# Design review: a minibinder against a Nocardioides DUF1540 protein

The starting design is a helical, 93-residue minibinder that sits against loops of its target, a DUF1540 domain-containing protein from Nocardioides.

Target sequence: MTTMQLPIISMCSVDGCSYNHDHDCHAGAITVTDGTSCGTFVSNGAHDAGVAAHGQVGACHRSDCIHNDKLECRAASVNIGAGDDPADCLTFATA

Starting binder sequence: PEKALKFYIEQLKNMTSAQRVELGEHLVKTGLASPKEANYLGYIFINANNEEDIIELAKELGISVEEIVKLMEKAFGSEDYKKVIKEVEKELQ

The two are predicted to dock like this:
Amino acid sequence: MTTMQLPIISMCSVDGCSYNHDHDCHAGAITVTDGTSCGTFVSNGAHDAGVAAHGQVGACHRSDCIHNDKLECRAASVNIGAGDDPADCLTFATA
Amino acid sequence: PEKALKFYIEQLKNMTSAQRVELGEHLVKTGLASPKEANYLGYIFINANNEEDIIELAKELGISVEEIVKLMEKAFGSEDYKKVIKEVEKELQ
Repeated sequence: MTTMQLPIISMCSVDGCSYNHDHDCHAGAITVTDGTSCGTFVSNGAHDAGVAAHGQVGACHRSDCIHNDKLECRAASVNIGAGDDPADCLTFATA
Repeated sequence: PEKALKFYIEQLKNMTSAQRVELGEHLVKTGLASPKEANYLGYIFINANNEEDIIELAKELGISVEEIVKLMEKAFGSEDYKKVIKEVEKELQ
């Protein structure tokens, strides 16, 4: 049995994402790409795709982030918002 | 359906969170699952530990157990899931 202690998405300002409801992410789990963007982002014209009360970061490919441990995020929580891309991880930090 | 669930739960036991989530993302990227279907899978992969959990999750999500089995079949019935598992393992090394 795997104990999953994954950070929640405490804020997502990407209003165009189908999983976004009132600046919360309701995706079951998201990935963060090696470009520090949300790889789960989808804009298909609907805002009813979410099923979770608070989405979690299931995987992060940005291995130079101080929070990344073996592709898992160890931050307490994560904020998603506009940066270089519309849906960037704003919690990303390097040593 | 019960036998299928048992099989899929056994597969999940051997997967990390990254492997589980990347499998769902792969299905969307290849067009095998819609974003909504992948979202149900992500929720299930994080929260289900046994067959009883699946029954409770079905009620919580407002979908049938059959729909959950179909979603899990999409994830594990693809030849690509083994590639996804290997790719994530390679990234860890």

All structures and binding outcomes here are computed, and experiments might show something different.

Binder helices 2 and 3 form most of the interface. On helix 2, V21 rests against target A29, T31 and G58, while binder E22 and E25 hydrogen-bond to target H61 and T40, respectively. On helix 3, N39 bonds to the target backbone, Y40 and Y43 lie against target V51, and binder I46 meets target L6 and A29. From helix 6, E91 and L92 reach the target's H61, K70 and L71.

Each mutant is compared with the baseline, meaning the best design up to that point.

## V21T

According to the prediction, the V21T mutant binds the target better than the starting design. Threonine keeps valine's contacts with target A29, T31 and G58 and adds A59. It has a similar branched shape but carries a hydroxyl, which may suit a loop surface with exposed polar groups. V21T enters the baseline.

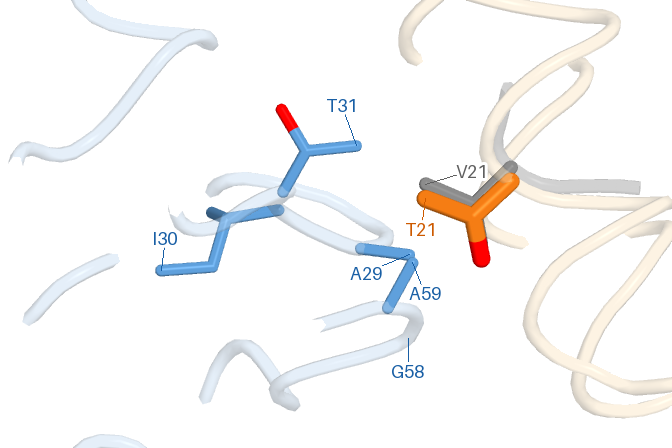
V21T, with the old side chain in gray, the new one in orange, and target A29, I30, T31, G58 and A59 in blue. The close-ups each come from a single predicted structure, whose polar contacts are dashed; the text counts only contacts that most of the models share.

## N47T + E56D

Introducing N47T + E56D leaves predicted affinity about the same. Binder N47 touches target M1 and T3, and binder E56 grazes M1, but neither replacement holds a contact. Other contacts with target M1 and T2 also go, while binder I46 picks up target Q56. The tip of the target's N-terminus seems to contribute little, and the baseline stands.

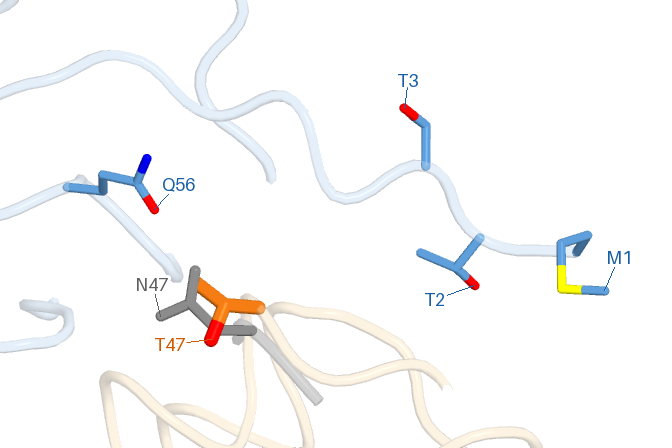
N47T, shown with target M1, T2, T3 and Q56.

## E25Y + V28L

Swap in E25Y + V28L and the design becomes a stronger predicted binder. On helix 2, Y25 gives up glutamate's hydrogen bonds to target T31 and T40 and lies against T31 and G39. Binder L28 reaches target T40 and V42, where valine made no lasting contact. The added packing plausibly outweighs the lost bonds, though the edits cannot be credited separately. Nearby, binder T21 gains a bond to the target G58 backbone. Both edits are carried forward.

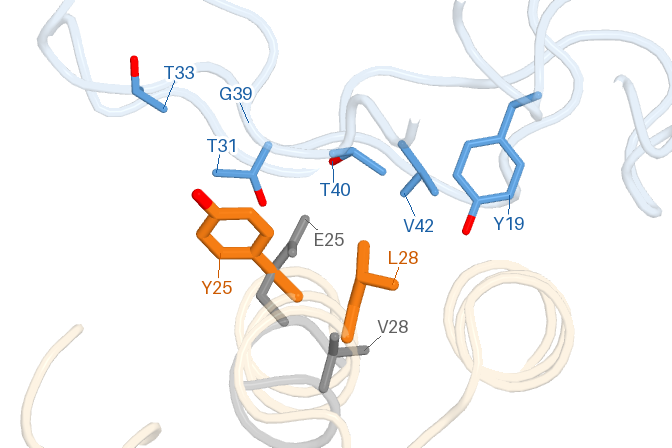
E25Y + V28L beside target T31, G39, T40 and V42.

## E22W + K36F + L57F

From what the model says, E22W + K36F + L57F likely diminishes binding. Binder W22 still touches target A59 and H61 but lacks glutamate's hydrogen bonds to T31 and H61, and binder E91 lets go of that histidine too. Both phenylalanines find target V51, apparently without making up for the disrupted polar contacts. The edits are dropped.

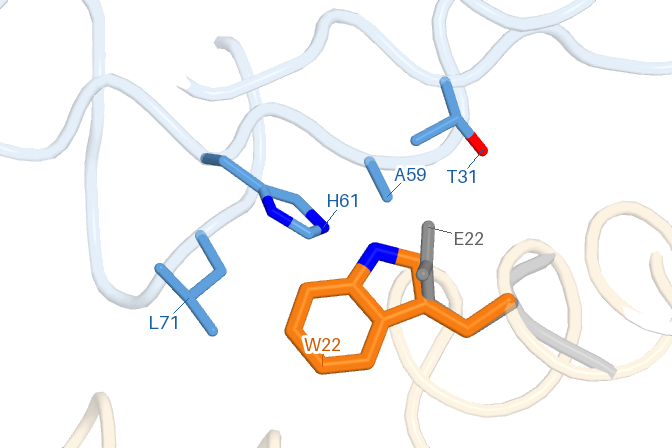
E22W among target T31, A59, H61 and L71.

## T21A + I46T + D53P

The binder with T21A + I46T + D53P is predicted to underperform the baseline. Binder A21 loses target A29, A59 and the bond to the G58 backbone, while binder T46 keeps target L6 but also loses A29. The smaller side chains probably leave this patch underfilled. P53 makes no contact, though proline could disturb binder helix 4. None of these edits is kept.

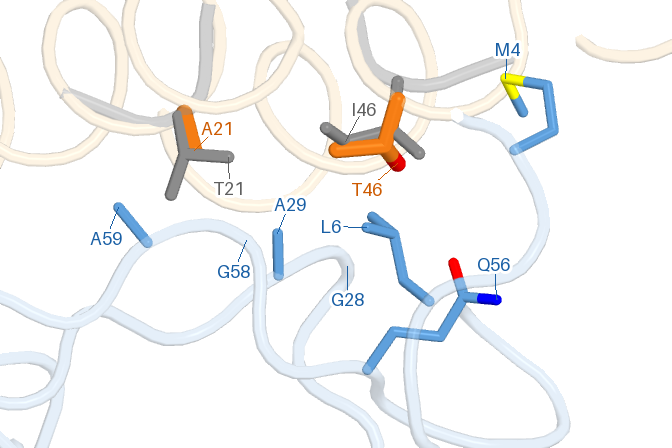
T21A + I46T with target L6, A29, G58 and A59.

## L28E + N49L

The predicted effect of L28E + N49L is a decrease in binding. Where binder L28 rests on target T40 and V42, glutamate only brushes V42, suggesting that a charge suits this partly nonpolar spot poorly. Binder loop position 49 skims target T2 with either side chain. The baseline is unchanged.

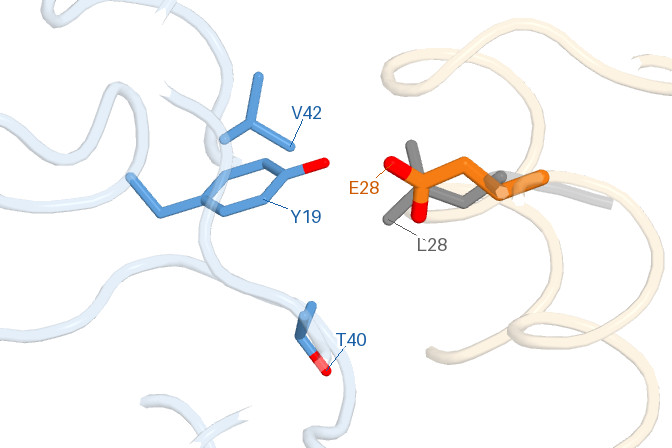
L28E near target Y19, T40 and V42.

## T21M + K36Y

The prediction has the T21M + K36Y mutant binding far worse than the baseline. Methionine adds target I30 but loses threonine's bond to the G58 backbone. Along the same helix, binder E22 loses target T31 and A59, and binder L28 loses target T40, as though the longer side chain displaces helix 2. Binder Y36 only grazes target Y19 and G50, but may share the blame. Both edits are discarded.

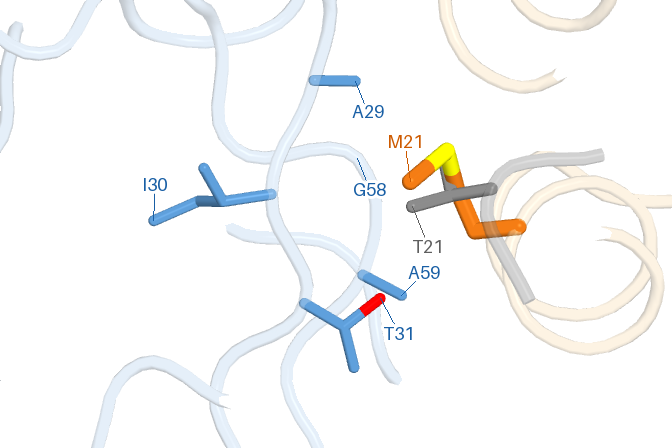
T21M against target A29, I30, T31, G58 and A59.

## Y25L + D53L + E91Y

Introducing Y25L + D53L + E91Y lowers computed affinity. Binder L25 keeps target T31 and trades G39 for T40. Binder Y91 stays on target L71 but loses glutamate's hydrogen bond and packing with H61, while position 53 remains off the interface. The loss of either the ring at 25 or the histidine contact could explain the result. The baseline stays.

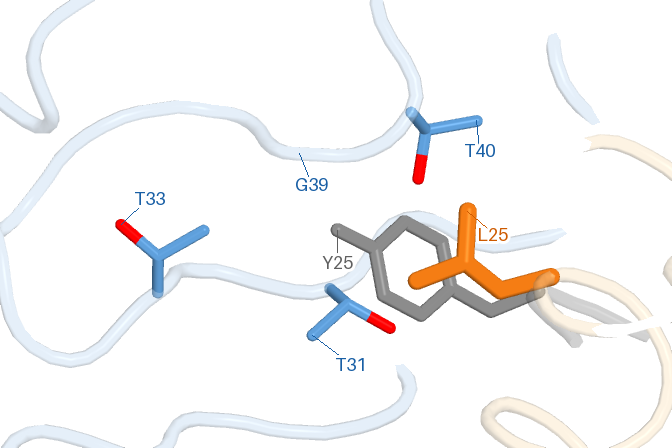
Y25L with target T31, T33, G39 and T40.

## E60D

Swap in E60D and the design is expected to bind much like the baseline. Neither acid at this helix 4 position holds a target contact, which fits the neutral result. Binder Y43 loses its contact with target G28 at no evident cost. The edit is not adopted.

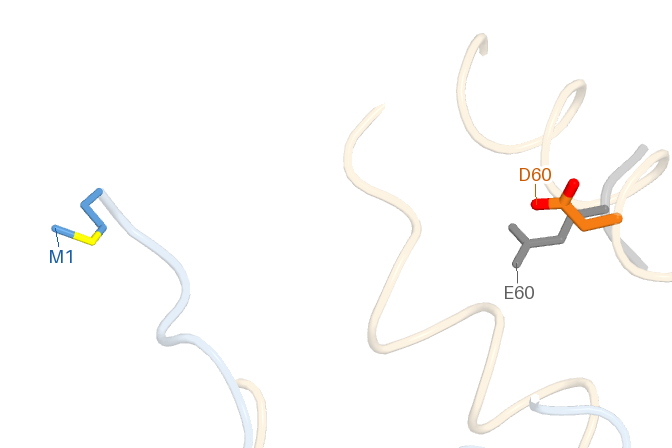
E60D, shown with target M1.

## S17G + E56R

By the model's account, S17G + E56R likely has little effect on binding. Glycine gives up serine's contact with target L6, but the binder backbone at 17 and 18 now hydrogen-bonds to target E72, perhaps in compensation. Binder position 56 stays clear of the target with either charge. Neither edit is retained.

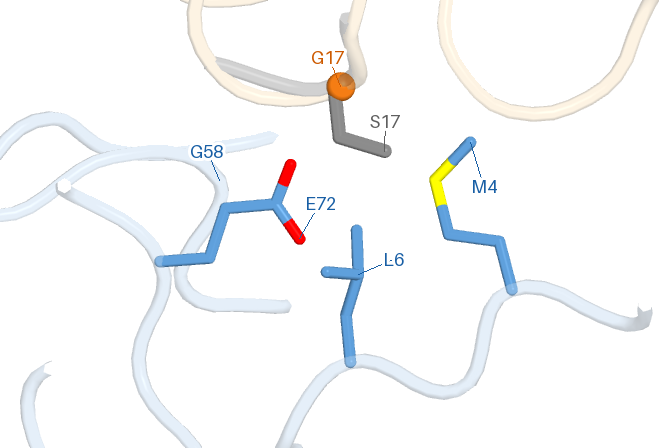
S17G beside target M4, L6, G58 and E72.

## T21R + L28Y + Y40L

The binder with T21R + L28Y + Y40L falls short of the baseline in predicted binding. Arginine trades the bond to target G58 for bonds to T40 and the A29 backbone. Binder Y28 keeps target V42 but loses T40, and binder L40 touches target V51 as tyrosine did. Binder P35 and I46 also lose contacts, so the extra bulk on helix 2 may unsettle helix 3 despite the new bonds. The edits are set aside.

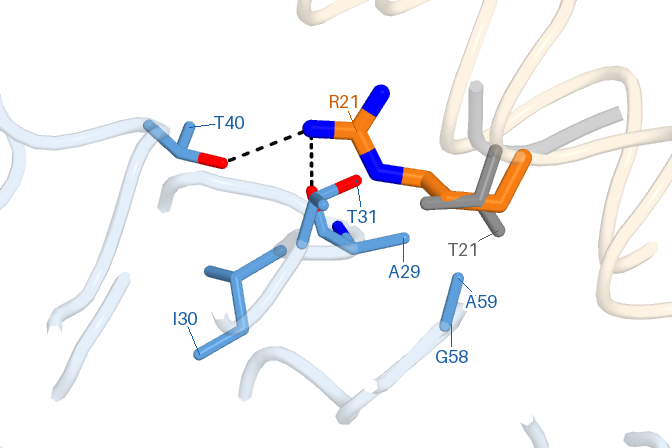
T21R among target A29, I30, T40, G58 and A59.

## L28M + E91D

For L28M + E91D, the computed change is toward weaker binding. Binder M28 holds target T40 but not V42. Binder D91 keeps target L71 and loses H61, presumably because aspartate is too short to reach it. Both edits are chemically conservative, yet each removes a contact that may matter. The baseline keeps L28 and E91.

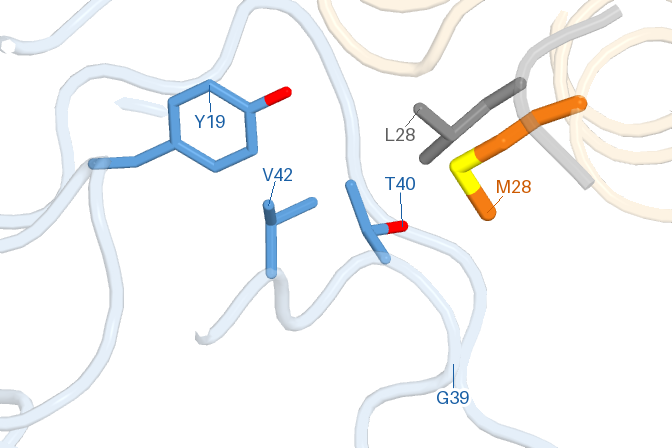
L28M with target Y19, G39, T40 and V42.

## Y43V

According to the prediction, the Y43V mutant binds about as well as the baseline. Valine retains target A52 while giving up G28 and V51, and binder Y25 gains target T40. The ring at this helix 3 position therefore looks dispensable despite its broad contact. With no gain, Y43 stays.

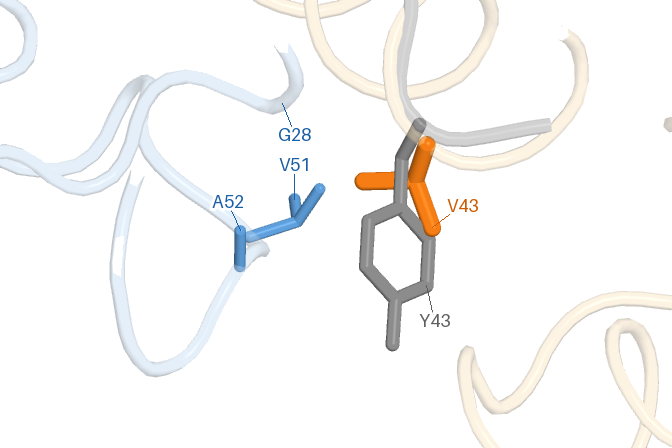
Y43V near target G28, V51 and A52.

## P1S + E22D + N50S

Introducing P1S + E22D + N50S raises predicted affinity. Binder D22 loses target A59 but preserves the hydrogen bonds to T31 and H61. Binder A18 now touches A59 and bonds backbone to backbone with target G58, while binder T21 loses its own G58 bond and gains target I30. The shorter acid may let helix 2 settle more snugly. Binder loop positions 1 and 50 make no contact before or after, although indirect effects cannot be excluded. All three edits join the baseline.

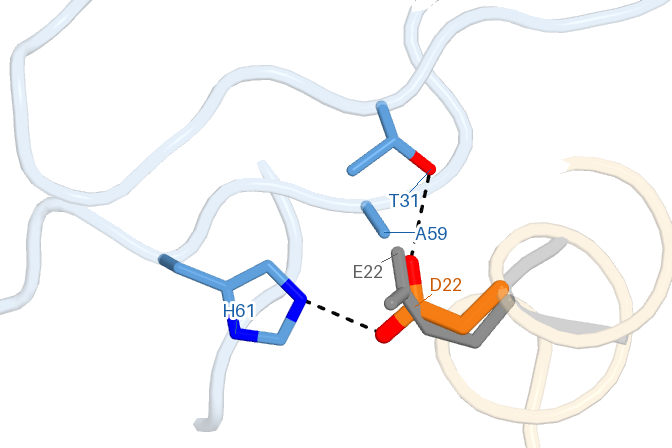
E22D beside target T31, A59 and H61.

## R20Y + L28T + I46L

Swap in R20Y + L28T + I46L and the modelled binding ends up weaker. Binder Y20 loses arginine's contact with target M4 and only brushes L6. Binder T28 reaches neither target T40 nor V42, and binder L46 keeps target A29 but exchanges L6 for Q56. Packing thins at several sites, so no single edit can be blamed. The baseline holds.

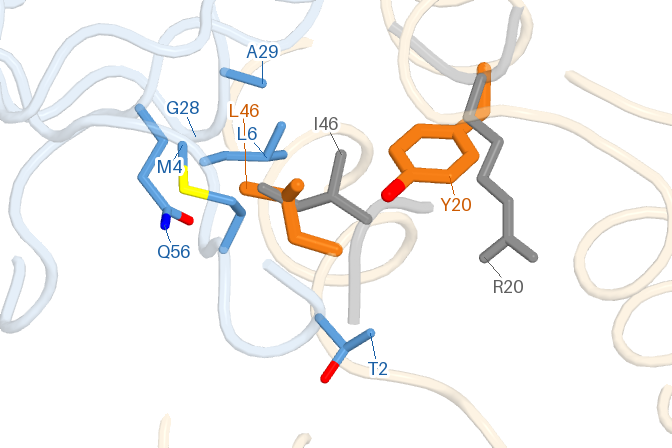
R20Y + I46L with target M4, L6, A29 and Q56.

## N39Y + Y43H

The model suggests that N39Y + Y43H leaves binding about the same. Binder Y39 lies against target Y19 and H26 but lacks asparagine's bonds to the backbone of H26 and G28. Binder H43, a helical turn away, bonds to the backbone of those same residues. This handover may explain the even result. The pair is not carried forward.

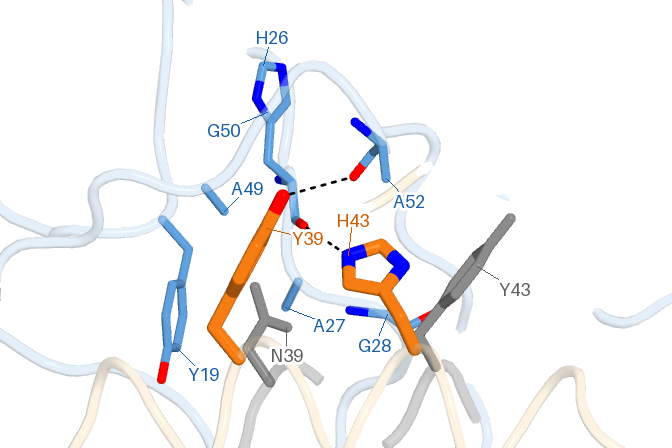
N39Y + Y43H against target Y19, H26, A27 and G28.

## G42A

The binder with G42A roughly matches the baseline in predicted affinity. The added methyl on helix 3 turns a glancing approach to target G28 and A29 into steady packing. There appears to be room for it, but filling that room brings no clear benefit, so G42 remains.

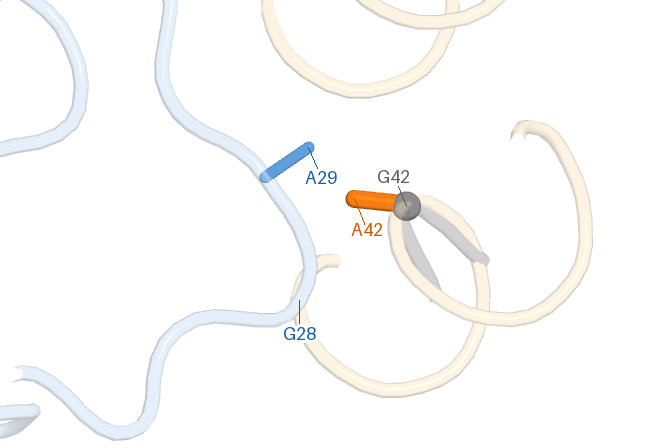
G42A next to target G28 and A29.

## Y25E + Y43E

The predicted result of Y25E + Y43E is reduced binding. Binder E25 still touches target T31 and G39 and adds a hydrogen bond to T40. Binder E43 loses target V51 and only skims G28 and A52. Since valine is tolerated at 43, losing that ring is an unlikely explanation alone. Losing the ring at 25, or placing charges against these uncharged patches, is more plausible. Neither edit is kept.

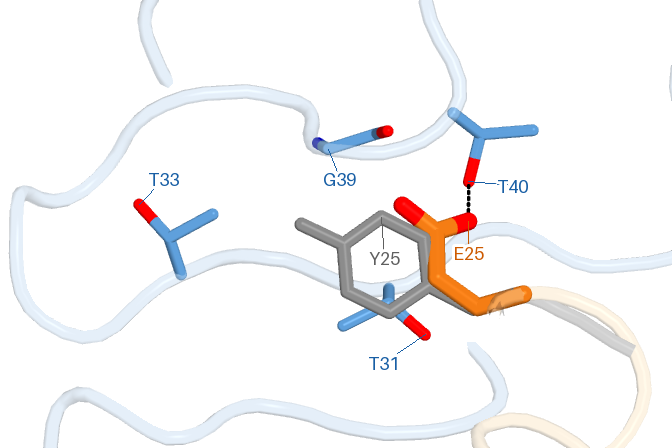
Y25E with target T31, T33, G39 and T40.

## The final design

The best design overall carries P1S + V21T + E22D + E25Y + V28L + N50S. It is predicted to bind far better than the starting design, and its interface is modelled with confidence.

Final binder sequence: SEKALKFYIEQLKNMTSAQRTDLGYHLLKTGLASPKEANYLGYIFINANSEEDIIELAKELGISVEEIVKLMEKAFGSEDYKKVIKEVEKELQ

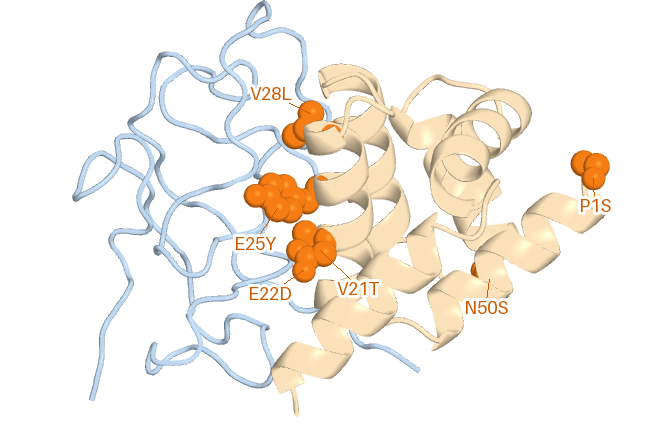
The final complex, with the target in pale blue, the binder in pale orange, and side chains that differ from the start as orange spheres.

## What this target wants from a binder

The predictions favor a closely fitted helix 2. Binder position 21 does best with a compact, branched side chain against target A29, G58 and A59, and threonine there is the only improvement shown by a lone edit. Mutants carrying alanine, methionine or arginine there fare worse. Position 22 favors an acid that bonds to target T31 and H61, with aspartate in the best design. Tyrosine is favored at 25, over target T31 and G39, and leucine at 28, where no other residue tried spans target T40 and V42.

Elsewhere, the predictions favor keeping binder I46 against target L6 and A29, and the full reach of binder E91 toward target H61. Like most of the helix 2 preferences, these are inferred from combined edits. Helix 3 can bond to the target's H26 and G28 backbone through either asparagine at 39 or histidine at 43, and it tolerates alanine at 42 or valine at 43.

The changes to avoid, on this evidence, are extra bulk at binder positions 21 and 22, acids at the packing positions 25, 28 and 43, and anything that breaks the hydrogen bonds to target H61.